Student: The target is a bacterial HEPN domain protein, with this sequence: METKAAAEWFKQAAYDIKSAETLFLKKQYIHCVFFCHLALEKTLKGIYVKKKGELPARTHNLLYFVEKLELKPEKEMDDFLTDLNSMSIPTRYPDSLAKMAKVFTRKRTKEMLDKSKGALKWAESLI

The starting minibinder is: MKKEFTFDELVDIFLELLKMVKNGASEEEVQAKVKEYMEKTDSDFQKTHLEIYGYIMDMEINQ

Structure prediction before any mutation:
Amino acid sequence: METKAAAEWFKQAAYDIKSAETLFLKKQYIHCVFFCHLALEKTLKGIYVKKKGELPARTHNLLYFVEKLELKPEKEMDDFLTDLNSMSIPTRYPDSLAKMAKVFTRKRTKEMLDKSKGALKWAESLI
Amino acid sequence: MKKEFTFDELVDIFLELLKMVKNGASEEEVQAKVKEYMEKTDSDFQKTHLEIYGYIMDMEINQ
Repeated sequence: METKAAAEWFKQAAYDIKSAETLFLKKQYIHCVFFCHLALEKTLKGIYVKKKGELPARTHNLLYFVEKLELKPEKEMDDFLTDLNSMSIPTRYPDSLAKMAKVFTRKRTKEMLDKSKGALKWAESLI
Repeated sequence: MKKEFTFDELVDIFLELLKMVKNGASEEEVQAKVKEYMEKTDSDFQKTHLEIYGYIMDMEINQ
């Protein structure tokens, strides 16, 4: 049974992944990935509330929740979550917008978006 | 009457803020615009969502 607080986290996560999809179509690739991370963060926080009955920590670290919830993602999923987690840090690419654009190509961003949708489905299976 | 933006309106706000940053807006100018939009919604979720927009733009300015 889903608590009211957990349901709110999941509702907000759905909003964020929709934002990611829309920004991808508008060629805002860096921002697409940011919302992918936010969707997974909120989903994991919702699972935390549902399973622990407590407020989640105010962290952006996806791997914190993987550990605290004792989740055992398969290697490919674990590698993706680690990769996505590292990309959300605000100062990862401080130099310029042009340098960030080279990292967040359409092809790479599409891969990240698709994998994020898969990770959301994986997370939903844990409920 | 409870006011909320539609999803499309929120996307348009994000793109407006990004355009301001690309045109050289300061953190202060961006944050002022964010606060202006926050006052136009009664939804606590949308206020928080707009604050996140501001955070993203601050990162863009400081890059």

Tutor: The structures here are modelled, so every effect on binding is a prediction rather than a measurement.

Student: What does S26T do to the binder?

Tutor: It is predicted to be neutral. Threonine keeps serine's hydroxyl and adds a methyl group, a modest change in a binder loop. Neither version settles reliably on the target, and the starting sequence remains the best design so far.

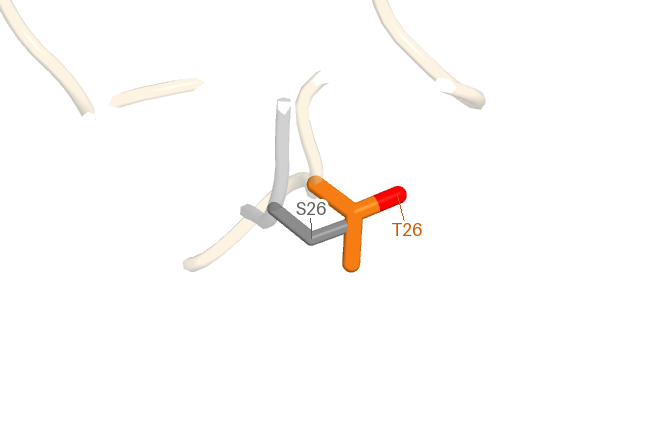
S26T, with no target residue near enough to draw; close-ups show the old side chain in gray, the new in orange and target residues in blue. These views use one predicted model apiece and draw its polar contacts as dashes; the discussion ignores those that don't recur across predictions.

Student: What about L15A, in the binder's first helix?

Tutor: The modelled interaction gets weaker. Alanine removes most of leucine's hydrophobic surface, which could matter for folding or for binding. The binder's placement is uncertain before and after, so I can't point to a lost contact.

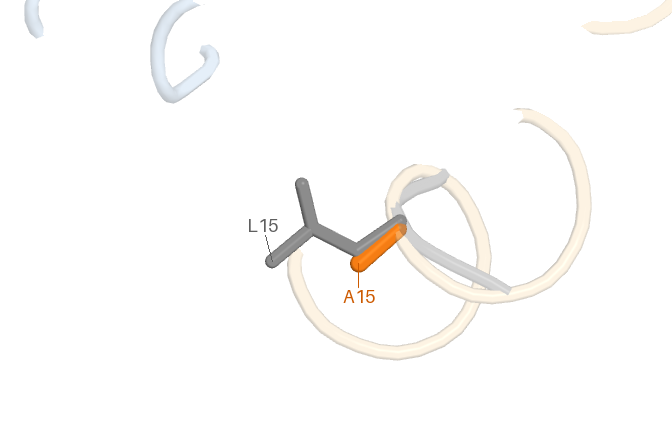
L15A, with the old binder laid onto the new pose and no target residue near enough to draw.

Student: And E60A, in the third helix?

Tutor: That is predicted to diminish binding. Alanine suits a helix, but it gives up glutamate's charge and its ability to accept hydrogen bonds. Without a dependable pose, it is unclear whether either loss is responsible.

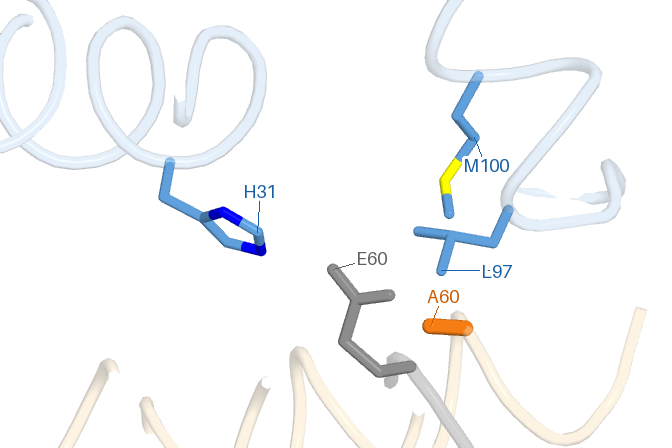
E60A, shown with target residues H31, L97 and M100.

Student: How does V11Q fare?

Tutor: This design is predicted to bind more weakly. A compact hydrophobic residue in the first helix becomes longer and polar. The site may prefer a nonpolar group, though there are no trustworthy contacts to show it.

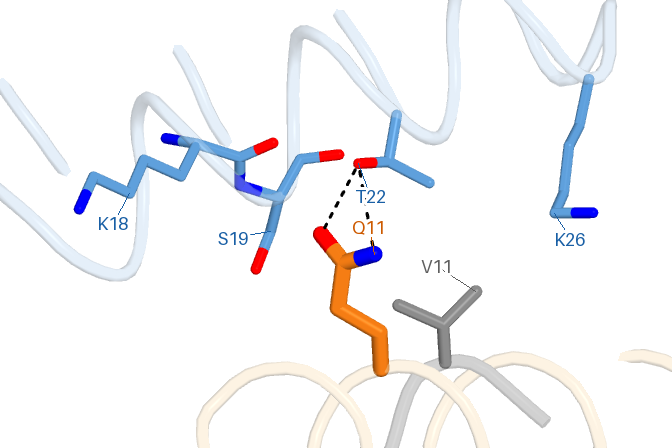
V11Q, shown with target residues K18, S19, T22 and K26.

Student: Suppose the binder's F14 becomes leucine, F14L?

Tutor: The mutation is predicted to be deleterious. This first-helix position stays hydrophobic but loses its broad, flat ring. Size or shape may therefore matter, although the docking is too uncertain to say against what.

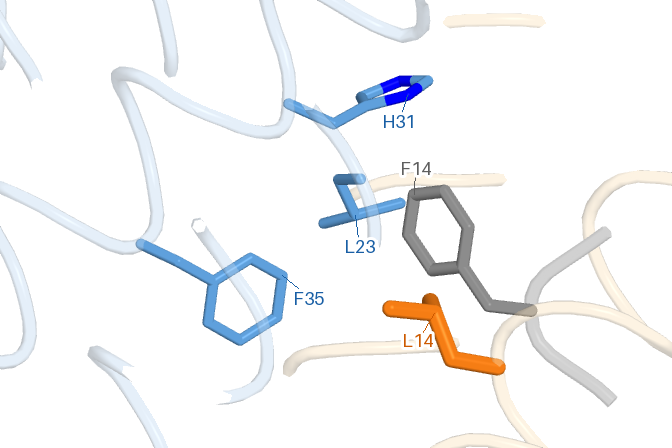
F14L, shown with target residues L23, H31 and F35.

Student: What happens with F7L/I52L?

Tutor: Together they weaken the modelled interaction. The first helix loses an aromatic ring, while a side chain in the third changes its branching. The pose stays unresolved, and the effect can't be assigned to either mutation alone.

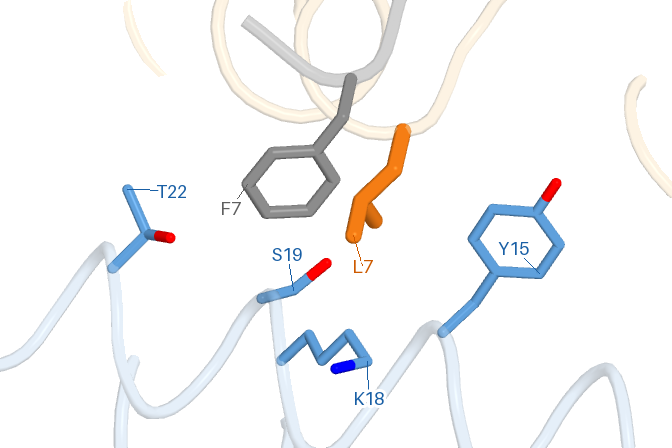
F7L, shown with target residues Y15, K18, S19 and T22.

Student: And the pair L18Q/E60Y?

Tutor: Binding is predicted to diminish. A leucine in the first helix turns polar, and a glutamate in the third becomes a bulky aromatic. Either could be responsible, and neither design offers reliable contacts to separate them.

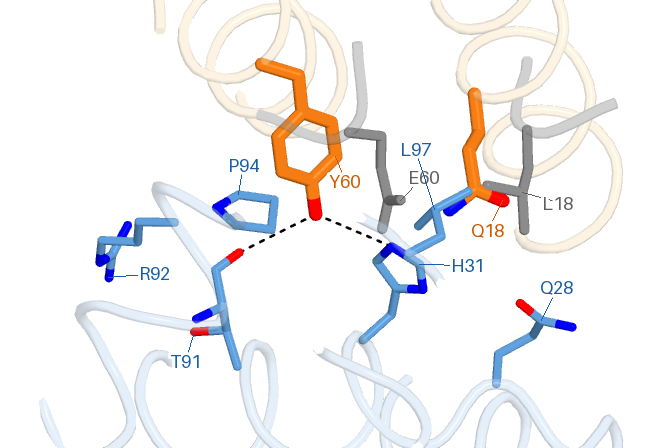
L18Q/E60Y, shown with target residues Q28, H31, T91, R92, P94 and L97.

Student: What does F45Y do?

Tutor: It is predicted to be deleterious. The only addition is a hydroxyl on a ring in the third helix. Burying such a group without a partner can be costly, but with the placement in doubt, that is only a possibility.

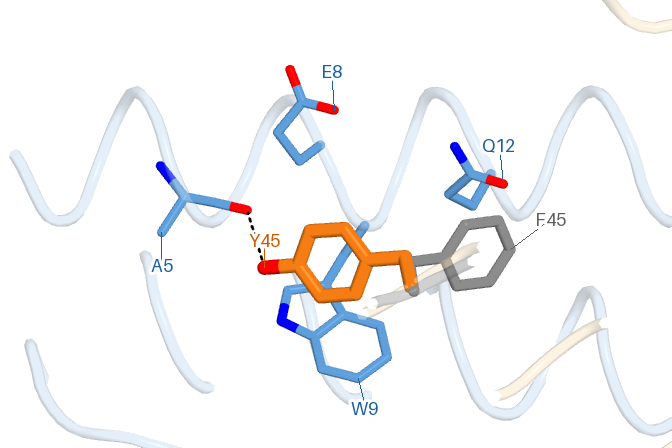
F45Y, with the old binder laid onto the new pose, shown with target residues A5, E8, W9 and Q12.

Student: Back at binder position 60, what about E60L?

Tutor: The modelled interaction gets weaker, again without a settled pose. Like alanine, leucine cannot form side-chain hydrogen bonds, which hints that something polar is useful here.

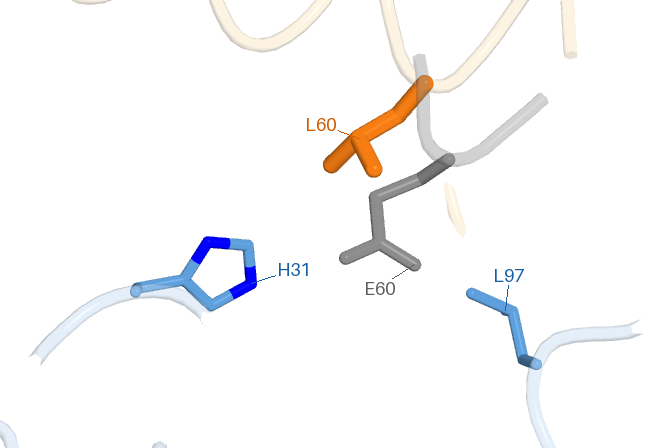
E60L, shown with target residues H31 and L97.

Student: And its neighbor, with M59D?

Tutor: That design is predicted to bind more weakly. A flexible hydrophobic side chain gives way to a short, charged one that is less comfortable in a helix. The models don't locate the binder well enough to explain the result, and the starting sequence is still the best design so far.

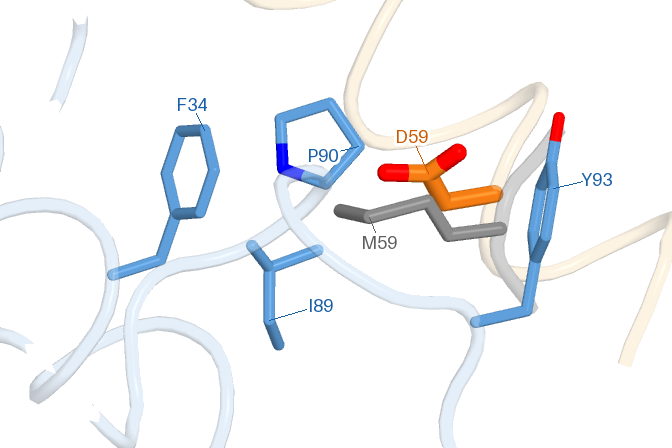
M59D, shown with target residues F34, I89, P90 and Y93.

Student: How about V11I?

Tutor: It is predicted to boost binding, and this becomes the best design so far. The binder now takes up a well-defined position, with I11 resting against the target's T22 and K26. Isoleucine extends valine by one carbon, plausibly enough to reach threonine's methyl group and the hydrocarbon stem of lysine. That would also fit the poorer prediction for polar glutamine here.

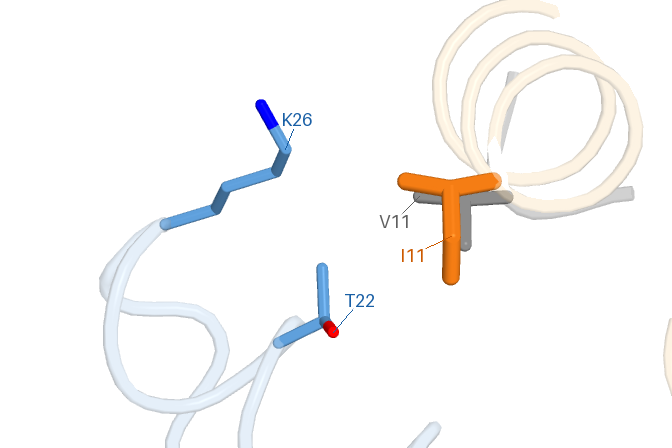
V11I, shown with target residues T22 and K26.

Student: With I11 in place, what does L15K do?

Tutor: The modelled interaction gets much weaker. The binder's L15 lies against the target's K26, and with lysine there the defined pose is lost. The mutation probably trades a hydrophobic contact for repulsion between positive charges. Alanine's earlier result also suggests that leucine's nonpolar bulk is useful.

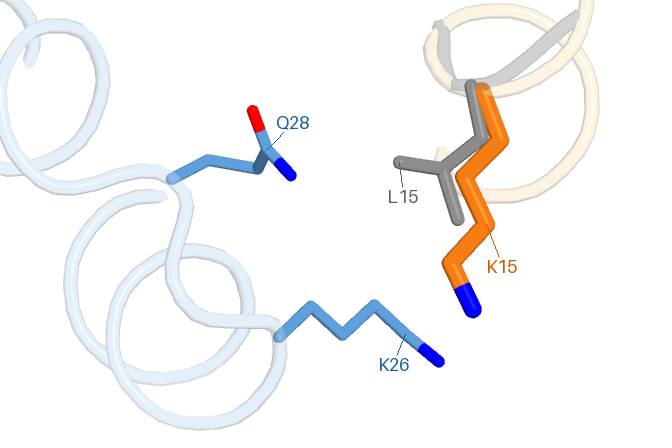
L15K, with the variant laid onto the earlier design's pose, shown with target residues K26 and Q28.

Student: What about I11Y/Q63M?

Tutor: The pair is predicted to be strongly deleterious. Beforehand, the binder's I11 sits against target T22 and K26, while its terminal Q63 only grazes target P94, L97 and A98. Afterward, the binder has no dependable placement. Tyrosine may be too large for the space isoleucine fills, but the methionine could contribute too.

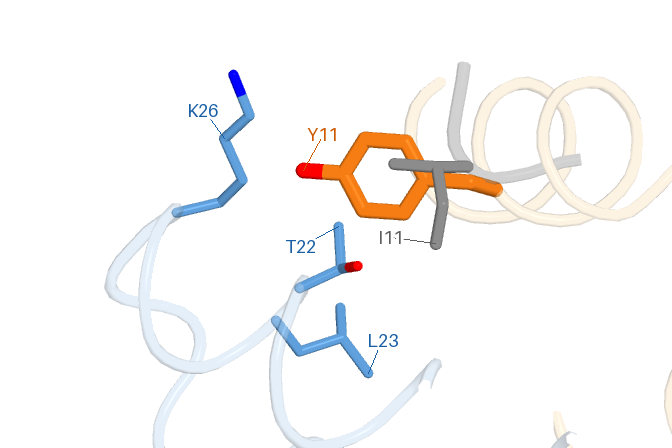
I11Y, shown with target residues T22, L23 and K26.

Student: And E60T?

Tutor: This design is predicted to bind more tightly, so T60 joins I11 in the best design so far. Glutamate makes a hydrogen bond to the target's H31; threonine keeps that bond and also meets target L97. In the first helix, I11 gains contact with target S19, and F14 with target F35. A shorter side chain that still bonds to the histidine may let the helices sit closer to the target.

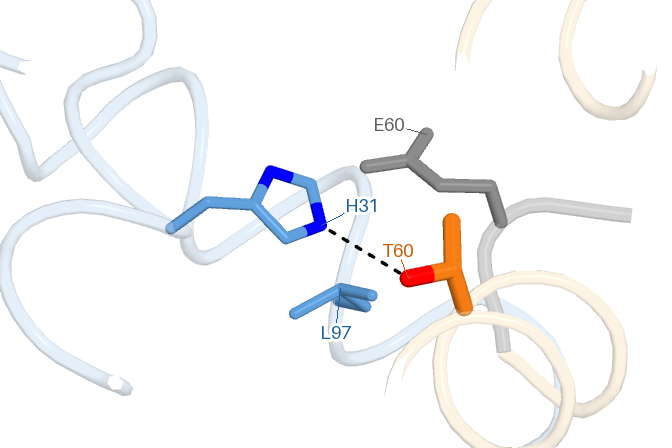
E60T, shown with target residues H31 and L97.

Student: What is the effect of L18A?

Tutor: It is predicted to diminish binding. The binder's L18 leans on target Q28 and H31, whereas alanine only brushes H31. The contact between binder T60 and target L97 disappears as well. Leucine's reach seems to help seat the binder around that histidine.

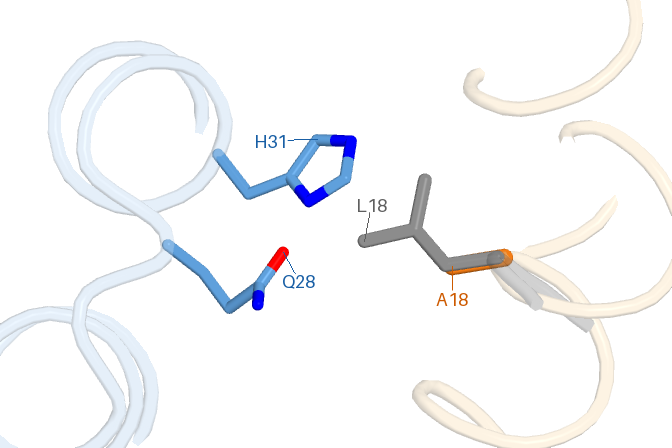
L18A, shown with target residues Q28 and H31.

Student: How does I56P turn out?

Tutor: The design is predicted to bind far more weakly. The binder's I56 nestles against the target's F34 and F35, a good hydrophobic match, and with proline no reliable pose remains. Proline lacks the backbone NH that a helix needs, so it probably distorts the third helix as well as removing that packing.

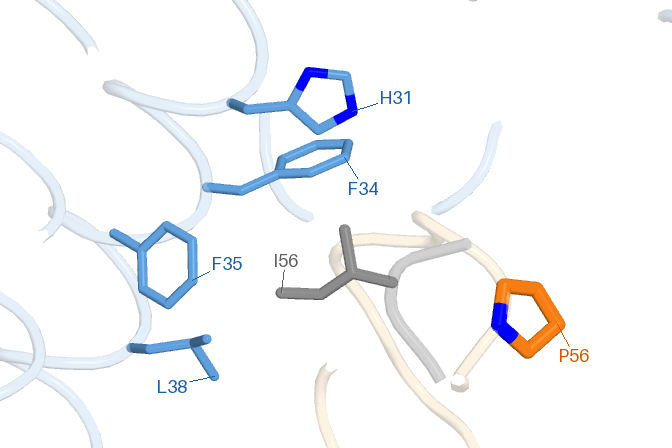
I56P, with the variant laid onto the earlier design's pose, shown with target residues H31, F34, F35 and L38.

Student: And F7N/Y53F?

Tutor: Predicted binding drops sharply. The binder's F7 spreads across target Y15, K18, S19 and T22, and its Y53 touches target F35; after the mutations, the placement becomes uncertain. Small, polar asparagine is unlikely to cover the same surface as a ring, while Y53F removes only a hydroxyl. That makes F7N the likelier cause, though neither is tried alone.

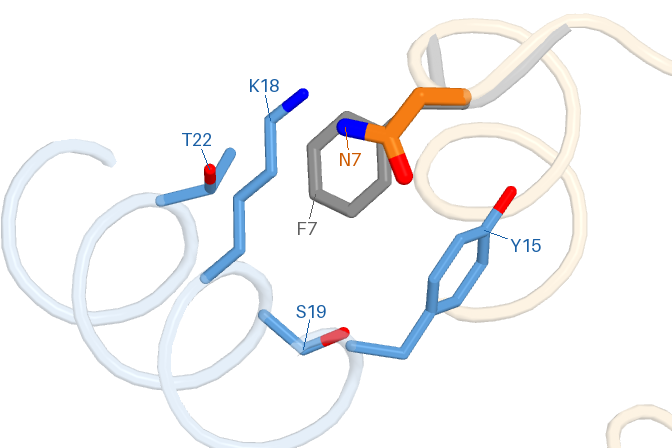
F7N, with the variant laid onto the earlier design's pose, shown with target residues Y15, K18, S19 and T22.

Student: What does I52D/N62V do?

Tutor: The modelled interaction gets much stronger, and both mutations carry into the best design so far. The binder's I52 only skims target L38 and K42, whereas D52 presses against L38 and forms a salt bridge with K42. Binder N62 has no steady contact, and V62 lightly touches target P90 and T91. Along the same helix, T48 gains contact with target Q12, and I56 with target L38.

The aspartate also lies near the target's D16, a like charge, which is evidently tolerated in the model. The salt bridge is an appealing explanation for the gain, but valine's share can't be separated out.

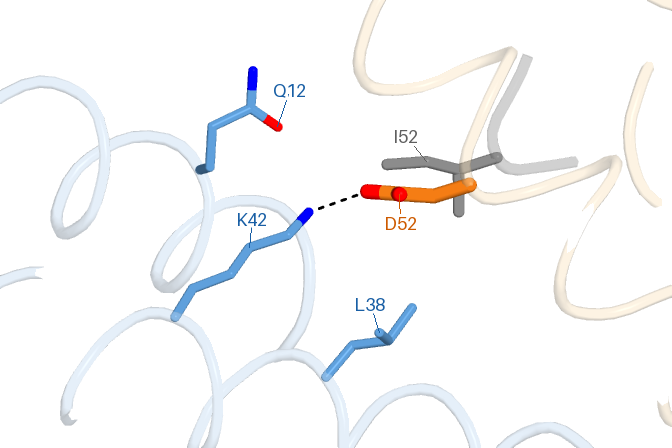
I52D, shown with target residues Q12, L38 and K42.

Student: What about T60L on that design?

Tutor: It is predicted to diminish binding greatly. Leucine gives up threonine's hydrogen bond to target H31 and instead lies against H31, F34, L97 and M100. The binder's H49 also gains contact with target Q12 and a hydrogen bond to target D16, so the added contacts don't explain the outcome. I infer that the lost bond to H31, or leucine's extra bulk, outweighs them. Alanine and leucine also fared worse than glutamate here, and neither can make that bond.

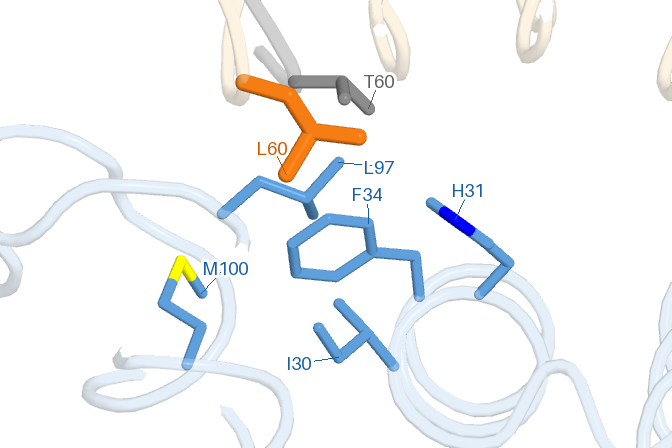
T60L, shown with target residues I30, H31, F34, L97 and M100.

Student: Which design is best overall?

Tutor: The one carrying V11I/I52D/E60T/N62V. It is predicted to bind far more tightly than the start, and its interface is modelled with confidence. Its sequence is: MKKEFTFDELIDIFLELLKMVKNGASEEEVQAKVKEYMEKTDSDFQKTHLEDYGYIMDMTIVQ

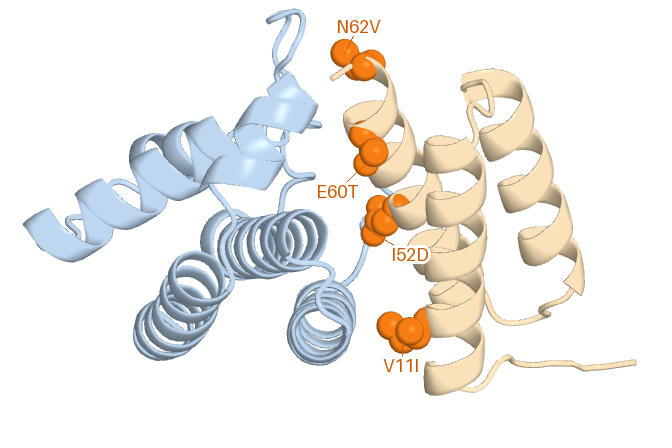
The final complex, with the target in pale blue, the binder in pale orange and side chains that differ from the start as orange spheres.

Student: So what does this target want from a binder?

Tutor: The predictions favor a largely hydrophobic face built from the binder's first and third helices. On the first, they favor an aromatic ring at position 7, over target Y15, K18, S19 and T22, and another at 14, against target L23, H31 and F35. Position 11 suits a medium-sized, branched hydrophobic residue beside target T22 and K26. Leucines at 15 and 18 reach target K26 and H31, respectively.

On the third helix, I56 covers the target's F34, F35 and L38. Around it, binder F45 meets target K11, Q12 and Y15, Y53 meets target F35, and M59 meets target F34 and P90. Polar groups are favored at particular spots: a small hydrogen-bonding residue at binder position 60 for target H31, and probably an acid at 52 for target K42, though that one only appears together with V62.

The predictions argue against shrinking the hydrophobic side chains of the first helix, making position 11 polar, placing a positive charge beside target K26, or putting proline in the third helix. They also disfavor a purely hydrophobic residue at position 60, even when it touches more of the target.